Substitutions in a minibinder against a pentapeptide repeat protein

The target is a pentapeptide repeat-containing protein from Clostridiaceae.

Target sequence: MFNKMEFENEKFNNIDAYEENLSDRTFVDCEFINCDFSEVNFSLSTFEDCVFKGCNLTLTNFKESRLRGVLFHECKLMGINFSYCDTFIVEMNFEKNIISNCNFSSLNLKKTSFKECEISSSDFVDSNLEECNFSNAIFSKSIFSNTTLKKANFTEAKGYDIDPTNNNIKKAKFSLPEAMGLLKHLDIVIK

Starting binder, the initial baseline: SEELIKKYEKYKKLAYEANAEKIIVRKQLQAAIARHGGKNTPEVQALKAKVKSVRGKLRANAKEAERLYRLIKDEEGDGDEGGEEKFN

All structures and binding effects here are computed, not measured, and may be mistaken.

1. Comment on whether leucine in place of Arg55, in the binder's second helix, favours or disfavours binding. Prediction: It strongly disfavours binding. Arg55 lies against the target's Val28, Glu48 and Asp49 and forms a salt bridge with Asp49. The mutant cannot be placed reliably on the target, plausibly because leucine offers this acidic patch no positive charge.

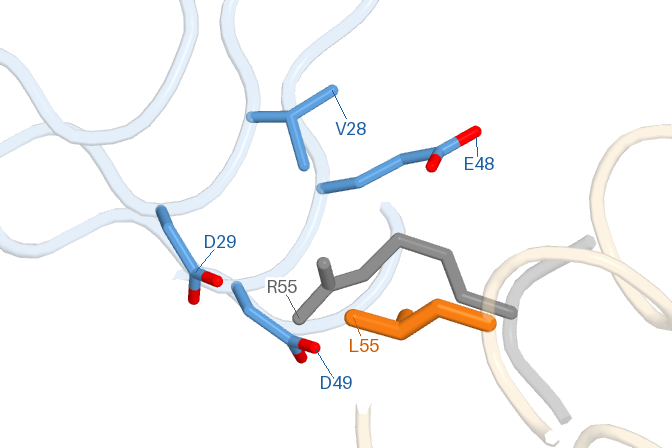
Leucine (orange, new) in place of Arg55 (gray, old), with target residues Val28, Asp29, Glu48 and Asp49 (blue). Only one of the repeated predictions is pictured each time, with dashes for its possible hydrogen bonds; the text goes by what most predictions agree on, which may be fewer bonds.

2. With tyrosine in place of Phe87, in its C-terminal loop, does the binder bind more or less avidly? Prediction: Apparently neither; binding looks unchanged. Phe87 rests on the target's Phe88, whereas tyrosine only grazes the neighbouring Thr87. Binder Lys86 leaves Thr87 and binder Ala65 meets Phe88, perhaps balancing the losses.

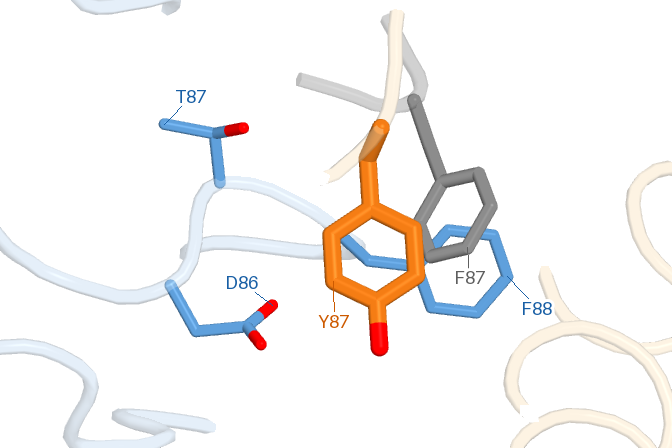
Tyrosine in place of Phe87, with target Asp86, Thr87 and Phe88.

3. Indicate whether tyrosine in place of Lys22, in the binder's first helix, raises, lowers, or preserves binding. Prediction: Lowers it. Lysine makes a salt bridge with target Asp49 and a hydrogen bond to the backbone of target Arg68. Tyrosine touches and hydrogen-bonds to Asp49, probably a poor exchange for those links. Binder Arg26 also stops packing against Asp49, although Ala65 gains contact with target Phe88.

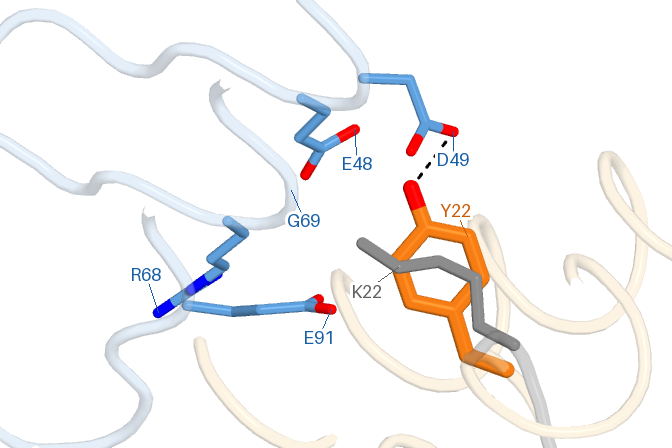
Tyrosine in place of Lys22, with target Glu48, Asp49, Arg68, Gly69 and Glu91.

4. Comment on whether aspartate in place of the binder's Lys22 favours or disfavours binding. Prediction: It strongly disfavours binding. No dependable bound arrangement emerges. Aspartate would remove lysine's bonds and bring a negative charge near target Asp49, which may explain why it fares worse than neutral tyrosine.

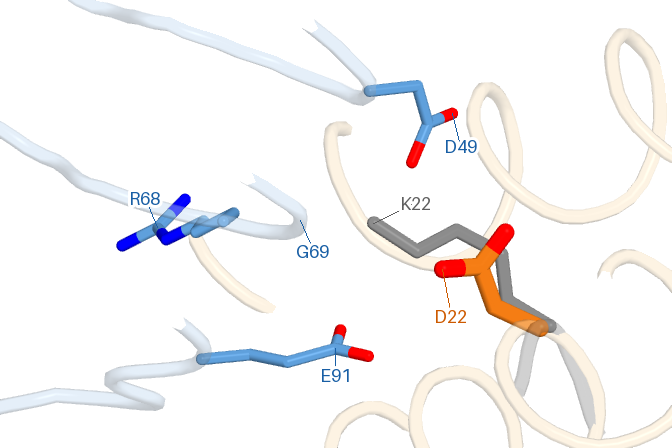
Aspartate in place of Lys22, overlaid on the baseline's pose, with target Asp49, Arg68, Gly69 and Glu91.

5. With glycine in place of Glu66, in its second helix, does the binder bind more or less avidly? Prediction: Neither, it seems. Glu66 pairs with target Arg66 but also sits near the like charge of target Asp86. Glycine makes no lasting contact, so an attraction and a repulsion may disappear together. Binder Ala65 again reaches target Phe88.

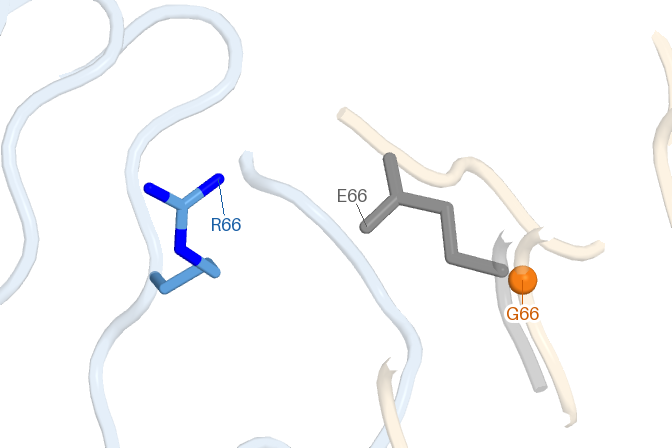
Glycine in place of Glu66, with target Arg66.

6. Indicate whether phenylalanine in place of Lys86, in the binder's terminal loop, raises, lowers, or preserves binding. Prediction: Preserves it. Lysine leans on target Thr87, while phenylalanine finds no steady partner, and binder Ala65 picks up target Phe88. The lysine contact appears dispensable in this baseline.

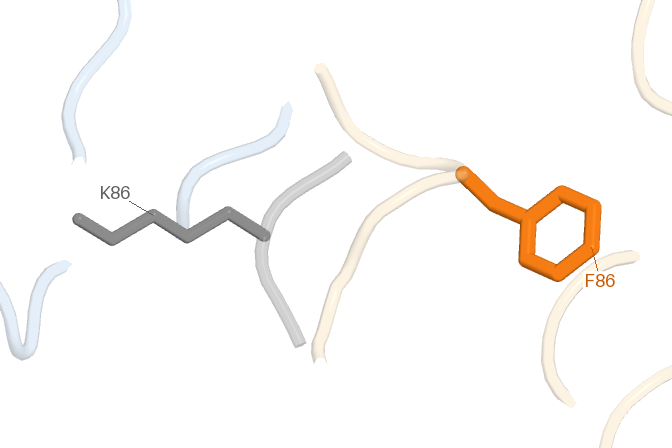
Phenylalanine in place of Lys86, with the baseline overlaid on the mutant's pose and no target residue near enough to draw.

7. Comment on whether lysine in place of the binder's Phe87 favours or disfavours binding. Prediction: It does neither. Lysine keeps the contact with target Phe88 and adds a salt bridge to target Asp86. Binder Ala65 gains Phe88, and binder Lys86 loses target Thr87. A salt bridge on a loop may earn little because water competes for both charges.

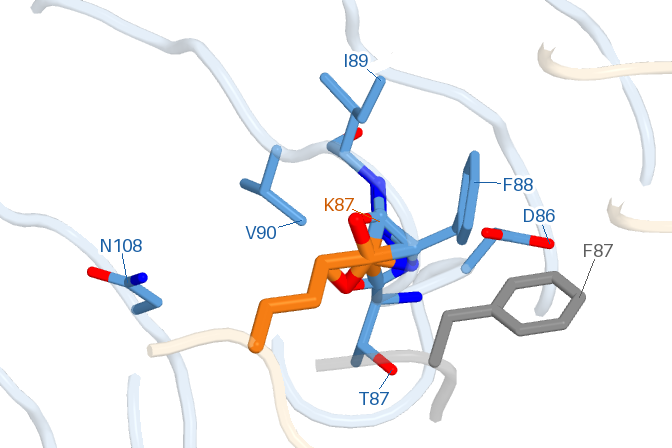
Lysine in place of Phe87, with the baseline overlaid on the mutant's pose and target residues including Asp86, Thr87 and Phe88.

8. With threonine in place of its Lys86, does the binder bind more or less avidly? Prediction: Apparently neither. The shorter side chain only brushes target Thr87, while binder Ala65 meets target Phe88. As with phenylalanine, giving up lysine's packing seems to cost little. The starting design remains the baseline.

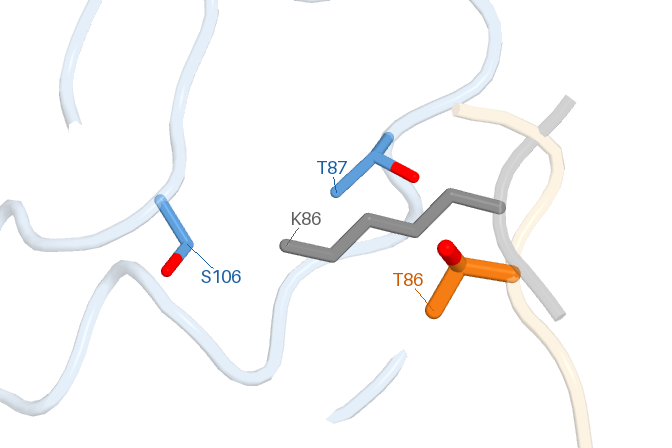
Threonine in place of Lys86, with target Thr87 and Ser106.

9. Indicate whether methionine in place of the binder's Phe87 raises, lowers, or preserves binding. Prediction: Raises it. Methionine still lies against target Phe88, and its backbone now hydrogen-bonds to target Thr87. Binder Ala65 and Glu66 close on Phe88 as Ala15 loses touch with it. A flexible, nonpolar chain may let the loop settle better than a rigid ring does. The Ala65 contact alone is an unlikely cause, since neutral mutants share it. This mutant becomes the baseline.

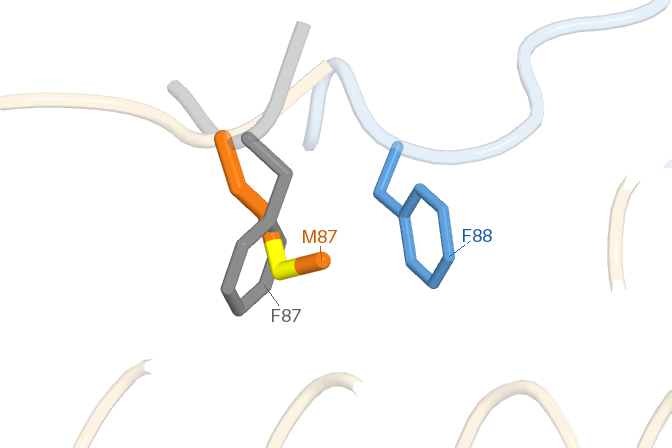
Methionine in place of Phe87, with target Phe88.

10. Comment on whether proline in place of Ile23, in the binder's first helix, favours or disfavours binding. Prediction: It strongly disfavours binding. Isoleucine's contact with target Glu91 disappears, though binder Ala15 returns to target Phe88. Proline lacks the backbone hydrogen that a helix needs, so it probably also distorts the segment carrying Lys22 and Arg26.

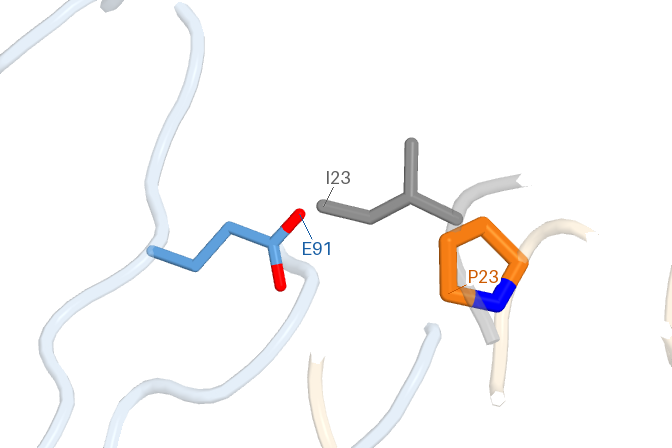
Proline in place of Ile23, with target Glu91.

11. With leucine in place of Ala62, in its second helix, does the binder bind more or less avidly? Prediction: Much less avidly, it seems. Alanine's methyl group sits directly against target Phe88. The mutant yields no trustworthy complex to inspect, but leucine is probably too bulky for the space beside that ring.

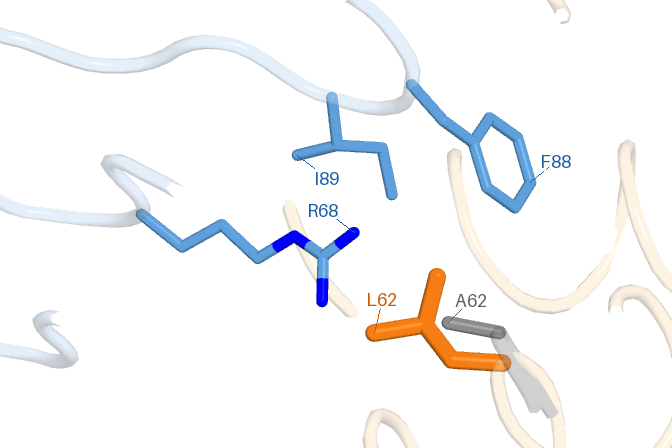
Leucine in place of Ala62, with target Arg68, Phe88 and Ile89.

12. Indicate whether tyrosine in place of Lys12, in the binder's first helix, raises, lowers, or preserves binding. Prediction: Lowers it sharply. In this baseline lysine only skims target Phe88, and tyrosine makes fuller contact. However, binder Met87 loses both Phe88 and its hydrogen bond to target Thr87, and binder Lys86 loses a hydrogen bond to the backbone of target Ser83. The new ring appears to displace the terminal loop.

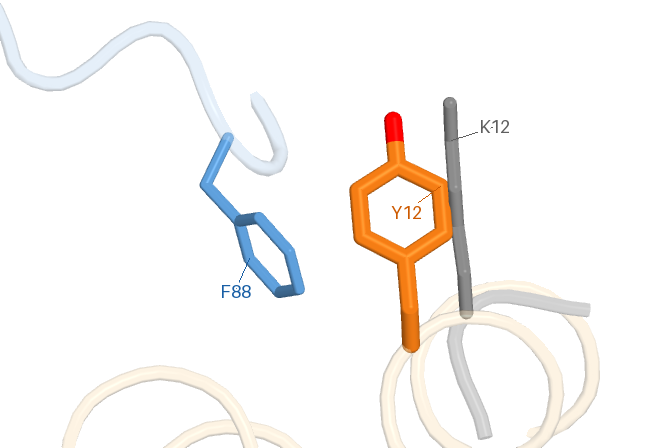
Tyrosine in place of Lys12, with target Phe88.

13. Comment on whether serine in place of the binder's Ala62 favours or disfavours binding. Prediction: It disfavours binding. Serine still touches target Phe88, which regains binder Ala15 but loses Glu66, and binder Lys22 adds a salt bridge to target Glu48. A hydroxyl probably suits this nonpolar spot less than alanine's methyl does, while disturbing it less than leucine's bulk.

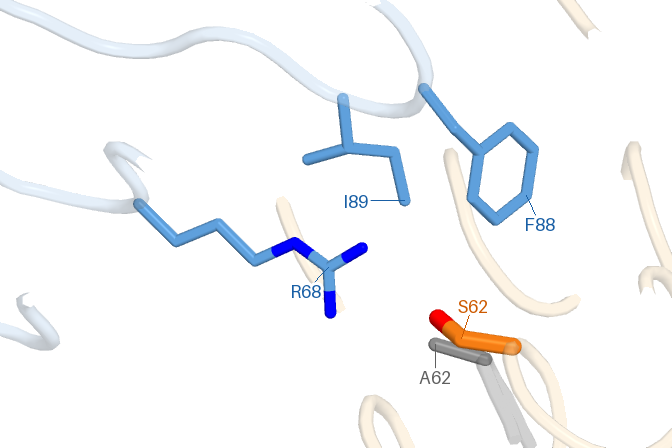
Serine in place of Ala62, with target Arg68, Phe88 and Ile89.

14. With phenylalanine in place of Tyr16, in its first helix, does the binder bind more or less avidly? Prediction: Less avidly, it seems. Both rings lie against target Phe88 and Ile89. As in the serine mutant, Phe88 gains binder Ala15 and loses Glu66, hinting at a shifted fit. The contacts do not reveal why the hydroxyl matters.

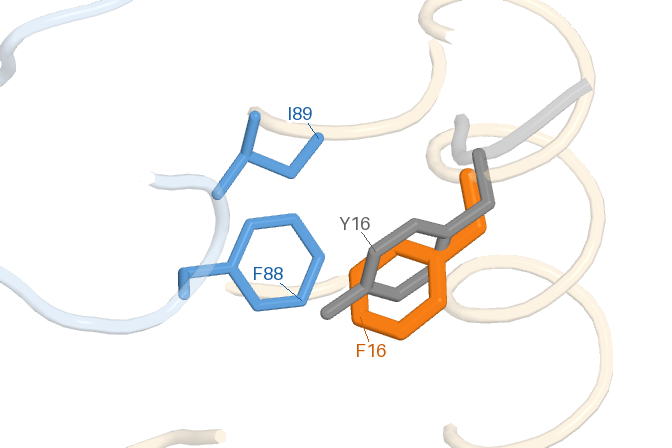
Phenylalanine in place of Tyr16, with target Phe88 and Ile89.

15. Indicate whether aspartate in place of Lys52, in the binder's second helix, raises, lowers, or preserves binding. Prediction: Preserves it. Lysine scarcely reaches target Glu8, and aspartate has no persistent contact, while binder Lys22 gains a salt bridge with target Glu48. Charge reversal is probably tolerated because this position lies at the rim of the interface.

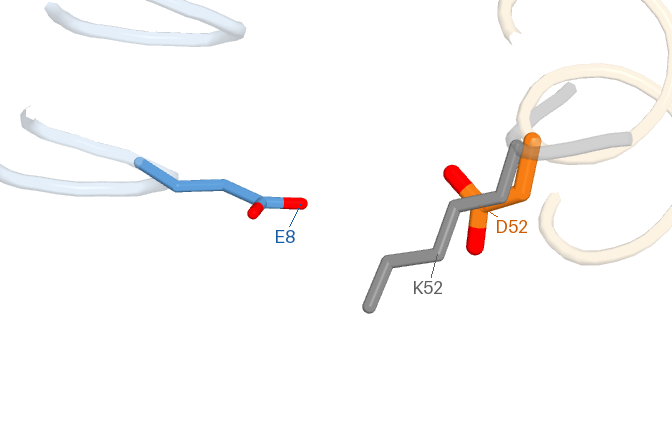
Aspartate in place of Lys52, with target Glu8.

16. Comment on whether glutamine in place of Arg59, in the binder's second helix, favours or disfavours binding. Prediction: It favours binding. Arginine's salt bridge with target Glu48 gives way to a hydrogen bond and packing against the same residue, and binder Leu58 now reaches target Ile89. The shorter amide may let the helix seat more snugly, outweighing the lost charge. This mutant, which retains Met87, becomes the baseline.

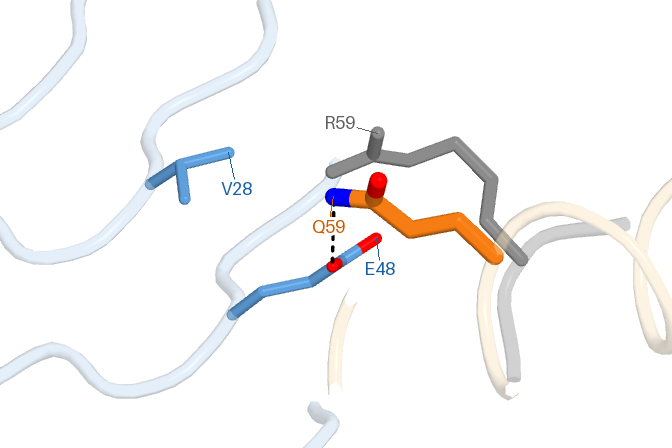
Glutamine in place of Arg59, with target Val28 and Glu48.

17. With histidine in place of Leu58, in its second helix, does the binder bind more or less avidly? Prediction: Less avidly, it seems. Histidine keeps the contact with target Ile89 and hydrogen-bonds to target Glu48, which also gains a salt bridge from binder Lys22 and packing from Arg55. Yet binder Ala62 loses target Phe88. The added contacts apparently fail to repay a poorer nonpolar fit, and Leu58 stays.

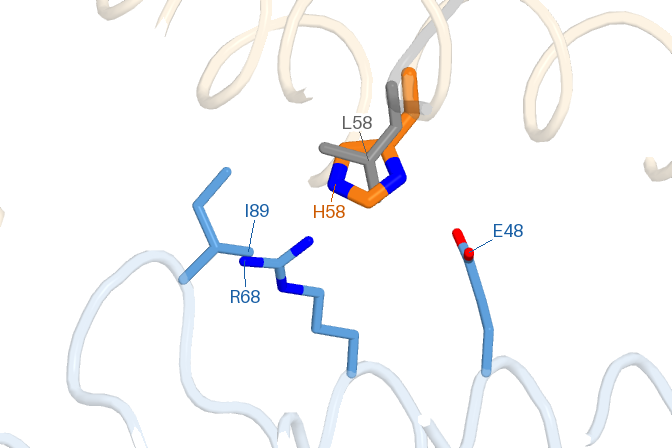
Histidine in place of Leu58, with target Glu48, Arg68 and Ile89.

The best design carries glutamine in place of Arg59 and methionine in place of Phe87, and is predicted to bind far better than the starting binder.

Final sequence: SEELIKKYEKYKKLAYEANAEKIIVRKQLQAAIARHGGKNTPEVQALKAKVKSVRGKLQANAKEAERLYRLIKDEEGDGDEGGEEKMN

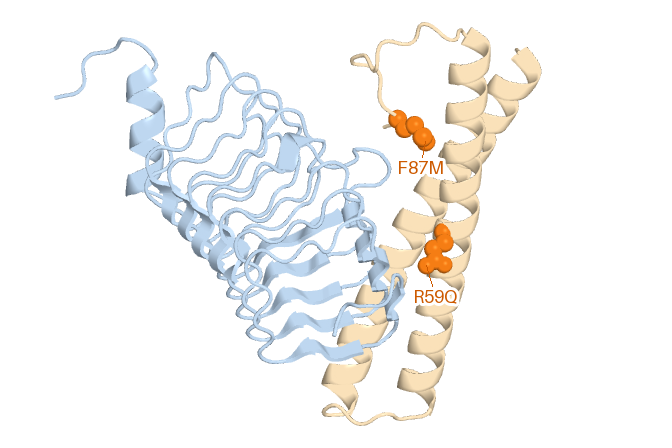
The final complex, with the target pale blue, the binder pale orange, and the substituted Gln59 and Met87 side chains as orange spheres.

The predictions favour a binder that fits closely around the target's Phe88 and Ile89. That means tyrosine at binder position 16, a small nonpolar alanine at 62, leucine at 58 and flexible methionine at 87, with Lys12, Ala15, Asn19, Ala65 and Glu66 completing the enclosure.

They also favour positive charge facing target Asp49, supplied by binder Lys22 and Arg55 alongside the untested Arg26. Beside target Glu48, however, neutral glutamine at binder position 59 does better than arginine. Binder Ile23 provides a helix-compatible side chain against target Glu91, while positions 52, 66 and 86 tolerate the substitutions tried, the latter two tested only before Met87 is present.

The predictions argue against removing the binder's charge at 22 or 55, placing proline at 23, adding bulk or polarity at 62, dropping the hydroxyl at 16, or introducing tyrosine at 12 or histidine at 58. A new contact appears to be a poor bargain when it disturbs the fit around target Phe88.